Student: A glutamate sits on a loop beside the helices of this site. The target is a DUF2785 domain-containing protein from Bacillales, possibly just one domain of it.

Target sequence: MNDTRTKLMLDLQRIEKDEYQLREGEQHQNFLPLLLQHIGDPQPELRDNLIYPMFYMWIKEENRFSGEELRSLLTVLTDENHLFYNIGSEDDPSVITRTFSALPIALIVQRHRQNPFFNQEEIEQLMHAMLRYYKEEKDLRGYLSIGGWAHSASHGADVFVELVQCEESSVAMLREVLLAISGMLHNGRHIFSDEDDERLVKDRGYDD

The starting binder is a nanobody, numbered sequentially along its chain: EVQLVESGGGLVQAGGSLRLSCVASGIKLSRNTLAWYRQPPGNERDWVATIGSRSTNYADSVKGRFTVSRDNAKNTLYLQMNSLEPEDTATYYCWDWSNVIWGQGTLVTVSS

Computed backbone of the complex, before any changes:
């Protein structure tokens, strides 16, 4: 039994019941490493119902992260252990870690759009990272029989939707985004059903 | 056995420089996102710098003065600290986001 995983679940369940408030002496930073370590957990109860809502509430609703913290968090989310974890692999669960890493990235960009903290170079770096993600991701299963949507194309599209709305985005970058989405949809025609295309646009967990 | 061990701390005059090292054993630092934090006396641990595979980020208070780097062949993370001020006095910790592990800390004291 993983004692740290079990403690994380209990702590997050408590925080959810407390309407996402932290007790005296607790900081969101105390939980963040474990949220990241388990972001691709095979159990949707932890991954979808506890970890993602913590990112959503603390980044978007409660604004607990400073711009400095969000820049650091973005560096972690876009690394070889998260967004690019085992990228290029198919028919294994590594896609879950990759796709669920994209979700808080979209939240960070939304936060930037509300009160900017990235400069243009940082936005361009993230755009290039997301374009590389779309290019290298080979596991395009829209819906897994166990664990629900893998959502690689949908969650990537969520980040692109936020990025194209940033003032820092150039026309050249917007063109690259459209080409990447078009390429994903062509590939998805081979792999995805029409329902998967609809879910790519609509099903994002808590935002629809 | 997994360890991060910081070194290079000490007493330095304001305006001076120090280079901190963090050597890992039992794990490889390559491909991991790593960070430096510091804890001033009597205060909470503050973020200093983060290094990923393609980017570095710095707290506003140290930007332009501190440089984070790594040497994958030596499995070592570095922090070059220039133009030190008394406000930089702290215990400096290295951190590995992937392995969820802290080093033991190295004390930097900047005298005026």
């Amino acid at each position: 039994m993983n004692d740290t995983r079990t403690k994380l679940m209990l702590d997050l369940q408590r925080i959810e019941k407390d309407e996402y408030q932290l007790r005296e002496g607790e900081q969101h930073q105390n939980f963040l490493p474990l949220l990241l370590q388990h972001i691709g957990d095979p159990q949707p109860e932890l991954r979808d119902n506890l970890i993602y809502p913590m990112f959503y509430m603390w980044i978007k609703e409660e604004n607990r992260f400073s711009g400095e913290e969000l820049r650091s968090l973005l560096t972690v989310l876009t690394d070889e252990n998260h967004l690019f974890y085992n990228i290029g692999s198919e028919d294994d669960p590594s896609v879950i870690t990759r796709t669920f890493s994209a979700l808080p990235i979209a939240l960070i960009v939304q936060r930037h759009r509300q009160n900017p903290f990235f400069n243009q170079e940082e936005i361009e770096q993230l755009m290039h990272a997301m374009l590389r993600y779309y290019k290298e991701e080979k596991d395009l299963r829209g819906y897994l029989s166990i664990g629900g949507w893998a959502h690689s194309a949908s969650h990537g599209a969520d980040v692109f939707v936020e990025l194209v709305q940033c003032e820092e985005s150039s026309v050249a970058m917007l063109r690259e985004v459209l080409l990447a989405i078009s390429g994903m949809l062509h590939n998805g025609r081979h792999i995805f059903s029409d329902e998967d295309d609809e879910r790519l646009v609509k099903d994002r967990g808590y935002d629809d | 056995e997994v360890q991060l061990v910081e070194s290079g701390g000490g007493l330095v005059q304001a305006g001076g420089s120090l280079r901190l090292s963090c050597v890992a054993s039992g794990i490889k630092l390559s491909r991991n996102t790593l960070a430096w934090y510091r804890q001033p006396p009597g205060n909470e641990r503050d973020w200093v710098a983060t290094i990923g595979s393609r980017s570095t980020n710095y707290a506003d208070s140290v930007k332009g003065r501190f440089t984070v780097s790594r040497d994958n062949a030596k499995n070592t993370l570095y922090l070059q600290m220039n133009s030190l001020e008394p406000e930089d006095t702290a215990t400096y910790y290295c951190w590995d986001w992937s392995n969820v592990i802290w080093g033991q800390g190295t004390l930097v004291t900047v005298s005026s």

How do they meet?

Tutor: Structures and outcomes here are computed rather than measured, with each effect resting on how a model rates the interface. That glutamate is the target's E80. The binder's CDR1 lies against its loop, CDR2 and the framework meet the helix carrying R71, S72 and T75, and CDR3 covers a hydrophobic patch around the target's P33.

Student: What does S53Y in CDR2 do?

Tutor: It is predicted to destabilize the complex severely. The serine only grazes the target's E80, and with tyrosine the model finds no convincing placement for the binder. A large ring may not fit beside that loop. The starting design remains the current lead.

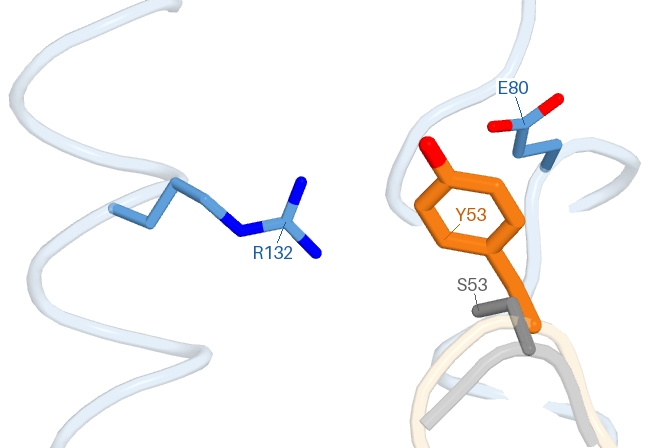
S53Y near the target's E80 and R132, with the old side chain in gray, the new one in orange and target residues in blue. Only one of the repeated predictions is pictured each time, with dashes for its possible hydrogen bonds; some don't hold up in repeat predictions, and the text doesn't count them.

Student: And N32E in CDR1 with W95S in CDR3?

Tutor: This mutant is expected to be a much weaker binder. In the current lead, N32 hydrogen-bonds to the target's N81 and W95 rests on its P33. The mutant has no reliable pose. Adding charge near an acidic loop and removing a ring from a proline could each be costly, but their effects cannot be separated.

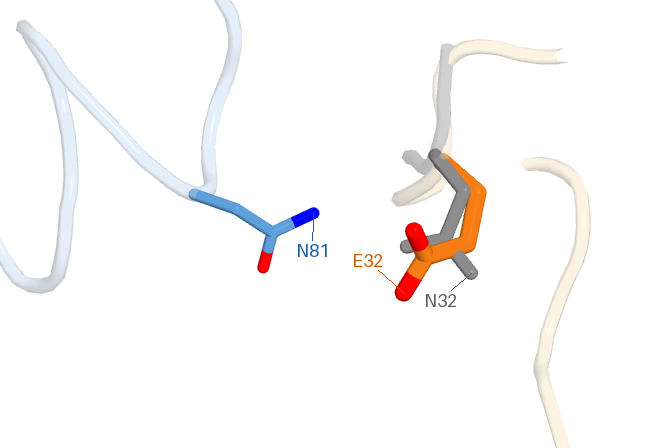
N32E beside the target's N81, with the mutant overlaid on the earlier pose.

Student: What about T50N and S53R, both in CDR2?

Tutor: Predicted binding is weaker. T50 hydrogen-bonds to the target's S72 and lies against T75, while S53 brushes E80. Arginine might seem a natural partner for that glutamate, but the mutant's placement is too uncertain to show a salt bridge or to blame either mutation.

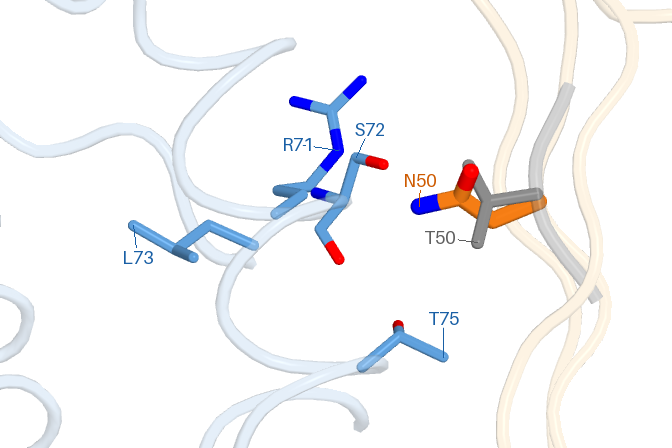
T50N overlaid on the earlier pose, near the target's R71, S72, L73 and T75.

Student: How does T33S in CDR1 fare with Y58Q in CDR2?

Tutor: The pair is predicted to improve binding, and this mutant becomes the current lead. Like the threonine, S33 touches the target's V76 and hydrogen-bonds to D79. Y58 hardly reaches the target's R71, whereas Q58 makes a backbone hydrogen bond with it. Elsewhere, the binder's R31 gains a backbone hydrogen bond with N81, and S53 settles against E80, bonding to its backbone. The binder seems to seat more closely, though neither mutation can take the credit alone.

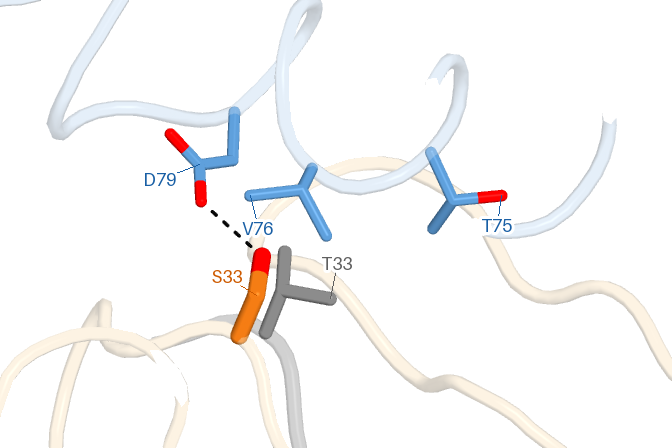
T33S with the target's T75, V76 and D79.

Student: Then S33K together with S53A?

Tutor: They are predicted to impair binding greatly, and no trustworthy pose emerges. Both mutations remove a hydroxyl that bonds to the target's loop, at D79 for S33 and at the E80 backbone for S53. Lysine also needs much more room, and alanine has no side-chain hydrogen bond to offer. Either could be responsible.

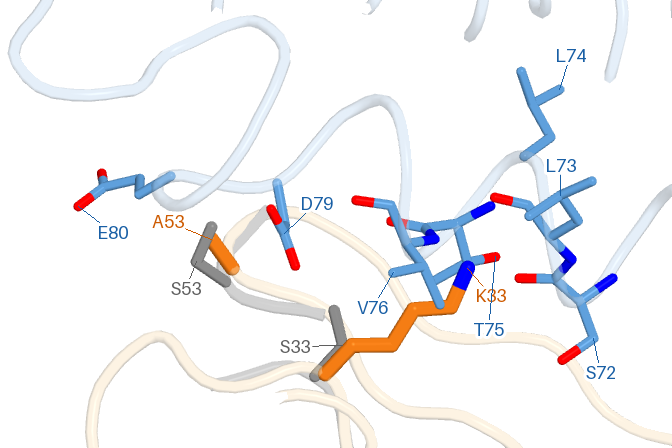
S33K and S53A overlaid on the earlier pose, along the target's S72 to V76, D79 and E80.

Student: What happens with T50F?

Tutor: Predicted binding is about the same, so the current lead stays. Threonine hydrogen-bonds to the target's S72 and sits against S72 and T75. Phenylalanine lies on E68, E69 and S72 instead, with the binder in a different pose. New packing may offset the lost bond, but this does not show that the original pose has room for a ring.

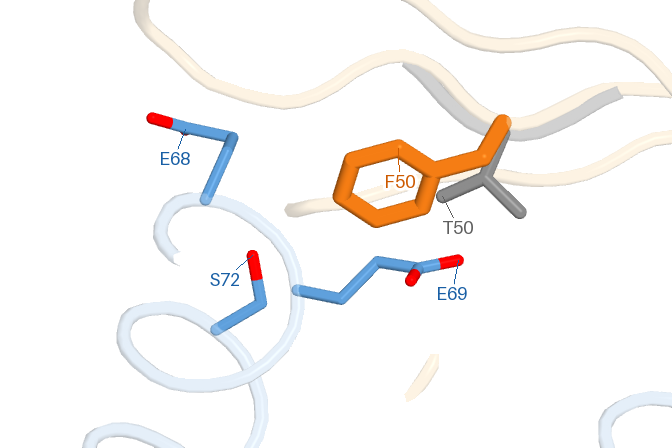
T50F with the target's E68, E69 and S72, the old binder overlaid on the new pose.

Student: And S53D?

Tutor: The mutant is expected to be a weaker binder. The serine's bond to the target's E80 backbone gives way to a negative charge close to that glutamate. The binder's neighboring R54 also loses its salt bridge with E80 and its packing on E80 and F84. Repulsion plausibly unsettles this part of CDR2.

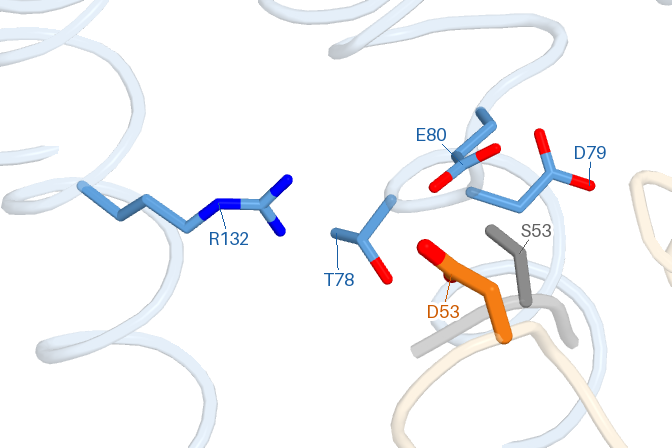
S53D among the target's T78, D79, E80 and R132.

Student: What does N57Q do, further along CDR2?

Tutor: It is predicted to destabilize the complex substantially. N57 hydrogen-bonds to the target's R71 and E122. Glutamine keeps the R71 bond and leans on that residue, but loses E122. The binder's S53 and R54 also lose their hydrogen bond and salt bridge with E80, suggesting that one extra methylene displaces the CDR.

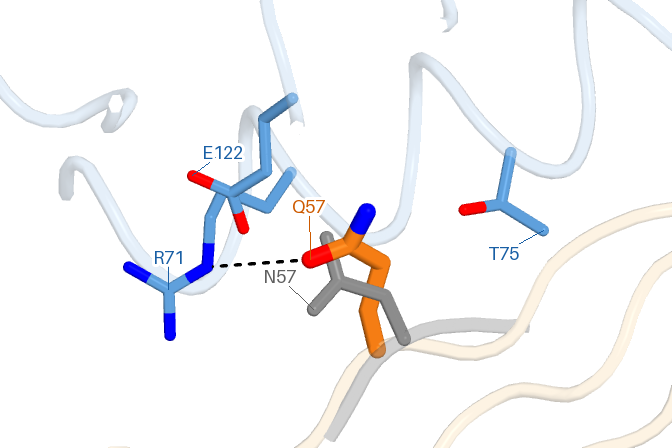
N57Q with the target's R71, T75 and E122.

Student: How about S53W?

Tutor: Predicted binding is far weaker. The serine's hydroxyl, bonded to the target's E80 backbone, is replaced by the largest side chain, and the model cannot settle on a pose. As with tyrosine, crowding is a reasonable guess.

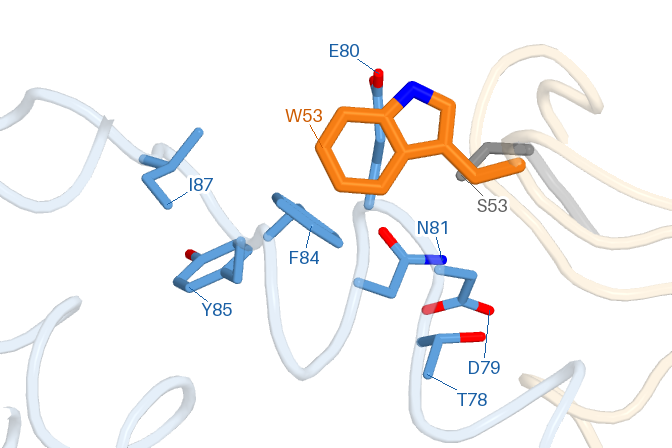
S53W overlaid on the earlier pose, near the target's T78 to N81, F84, Y85 and I87.

Student: And N57L?

Tutor: Leucine is predicted to impair binding sharply, leaving no dependable pose. It is close to asparagine in size but cannot make the side-chain hydrogen bonds to the target's R71 and E122. Its bulky nonpolar tip may sit poorly between those charges.

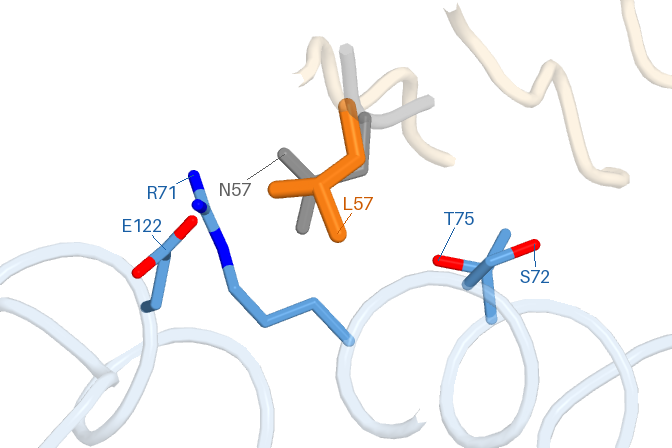
N57L near the target's R71, S72, T75 and E122.

Student: What comes of R31Y in CDR1?

Tutor: This mutant is expected to be a far weaker binder. Tyrosine keeps the backbone hydrogen bond that arginine makes with the target's N81, although the binder's R54 stops packing on E80. These contacts do not explain so large a drop.

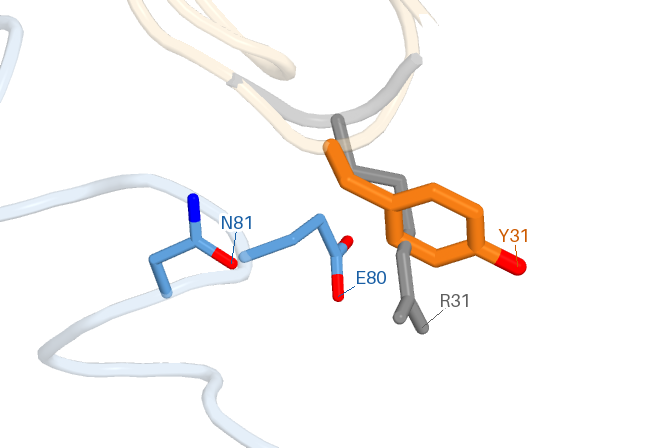
R31Y beside the target's E80 and N81.

Student: And N32Q in CDR1 combined with W97F in CDR3?

Tutor: Together they are predicted to destabilize the complex. In the current lead, N32 only skims the target's N81, and glutamine does likewise. W97 spans the target's L32, P33, L36 and V76, while phenylalanine reaches only V76. Reduced hydrophobic coverage is a plausible cause, though the paired mutation prevents a firm attribution.

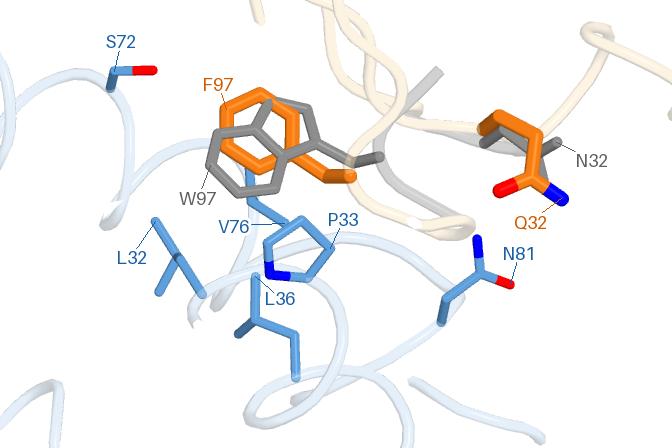
W97F and N32Q with the target's L32, P33, L36, S72, V76 and N81.

Student: What about N57T?

Tutor: Predicted binding is much stronger, and this mutant is now the current lead. Asparagine's hydrogen bonds to the target's R71 and E122 give way to light contact with R71, S72, T75 and E122, and the binder's R54 loses its packing on E80. The contacts alone do not account for the gain. Perhaps a short, polar side chain that branches near the backbone fits here more easily than asparagine, glutamine or leucine.

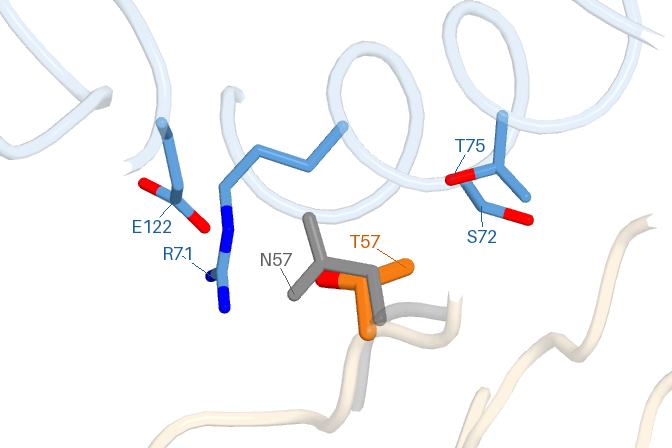
N57T with the target's R71, S72, T75 and E122.

Student: What does S53D do in this background?

Tutor: It is again predicted to impair binding. Serine here rests against the target's E80. Aspartate touches both D79 and E80, but brings its charge close to the glutamate, which probably outweighs the added contact.

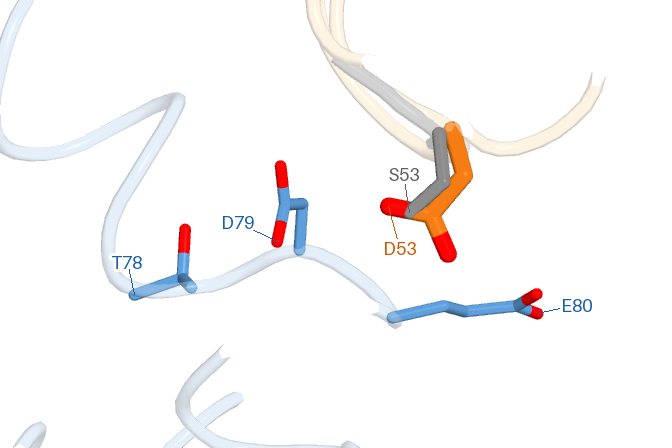
S53D next to the target's T78, D79 and E80.

Student: And S55L in CDR2?

Tutor: The mutant is expected to be a stronger binder and takes over as the current lead. Serine scarcely meets the target's T75, whereas leucine nestles against L74, T75, T78 and Q125. The binder's T56 gains a backbone hydrogen bond with Q125, and T57 now lies against R71 and bonds to its backbone. Leucine appears to fill unused space between the helices and steady its neighbors.

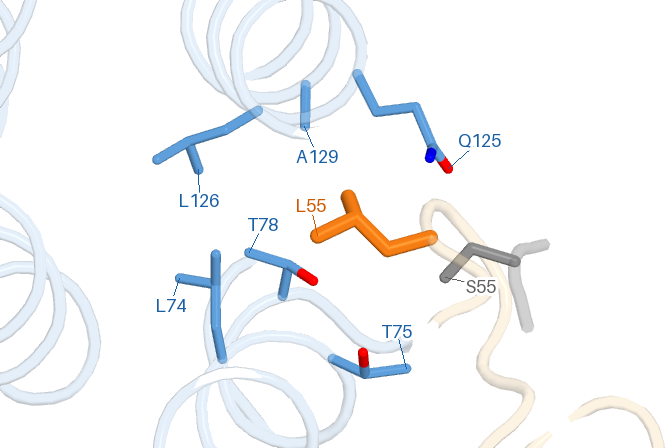
S55L among the target's L74, T75, T78, Q125, L126 and A129.

Student: What does R31N do?

Tutor: Predicted binding is essentially unchanged, so arginine stays. The backbone hydrogen bond with the target's N81 is exchanged for packing on E80. A positive charge seems dispensable here, although the tyrosine result shows that not every replacement is tolerated.

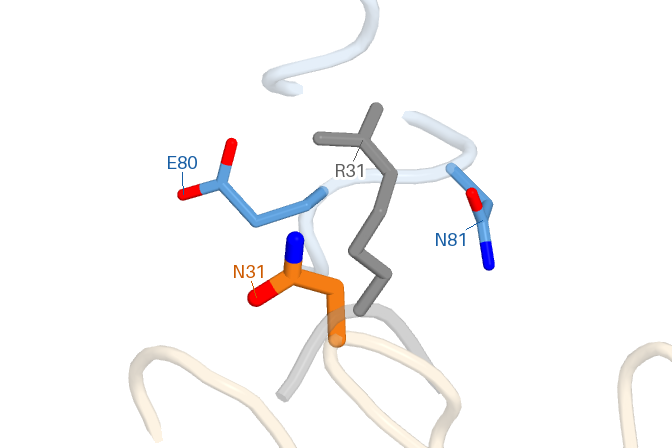
R31N beside the target's E80 and N81.

Student: Which design comes out best overall?

Tutor: The one carrying T33S, Y58Q, N57T and S55L. It is expected to be a much stronger binder than the starting design, and its interface is modelled with confidence.

Final sequence: EVQLVESGGGLVQAGGSLRLSCVASGIKLSRNSLAWYRQPPGNERDWVATIGSRLTTQADSVKGRFTVSRDNAKNTLYLQMNSLEPEDTATYYCWDWSNVIWGQGTLVTVSS

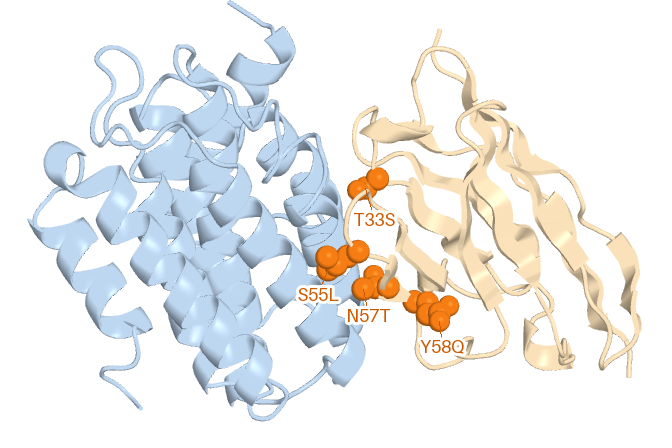
The whole final complex, with the target in pale blue, the binder in pale orange and side chains that differ from the start as orange spheres.

Student: So what does this target want from a binder?

Tutor: At the target's D79, E80 and N81 loop, the predictions favor small polar partners: the binder's S33 bonding to D79, S53 to the E80 backbone, and N32 and S98 to N81. The binder's R54 supplies a salt bridge to E80.

Along the helices, they favor leucine at binder position 55, against the target's L74, T75, T78 and Q125, and compact threonine at 57, beside R71, T75 and E122. The binder's T50 and W47 hydrogen-bond to S72, while Q58 and D60 engage R71. The hydrophobic patch around the target's P33 appears to suit broad rings, supplied by the binder's W95 and W97, although those are changed only alongside other mutations.

The predictions argue against large aromatics or negative charge at binder position 53, glutamine or leucine at 57, tyrosine at 31 and, less firmly, shrinking either CDR3 tryptophan.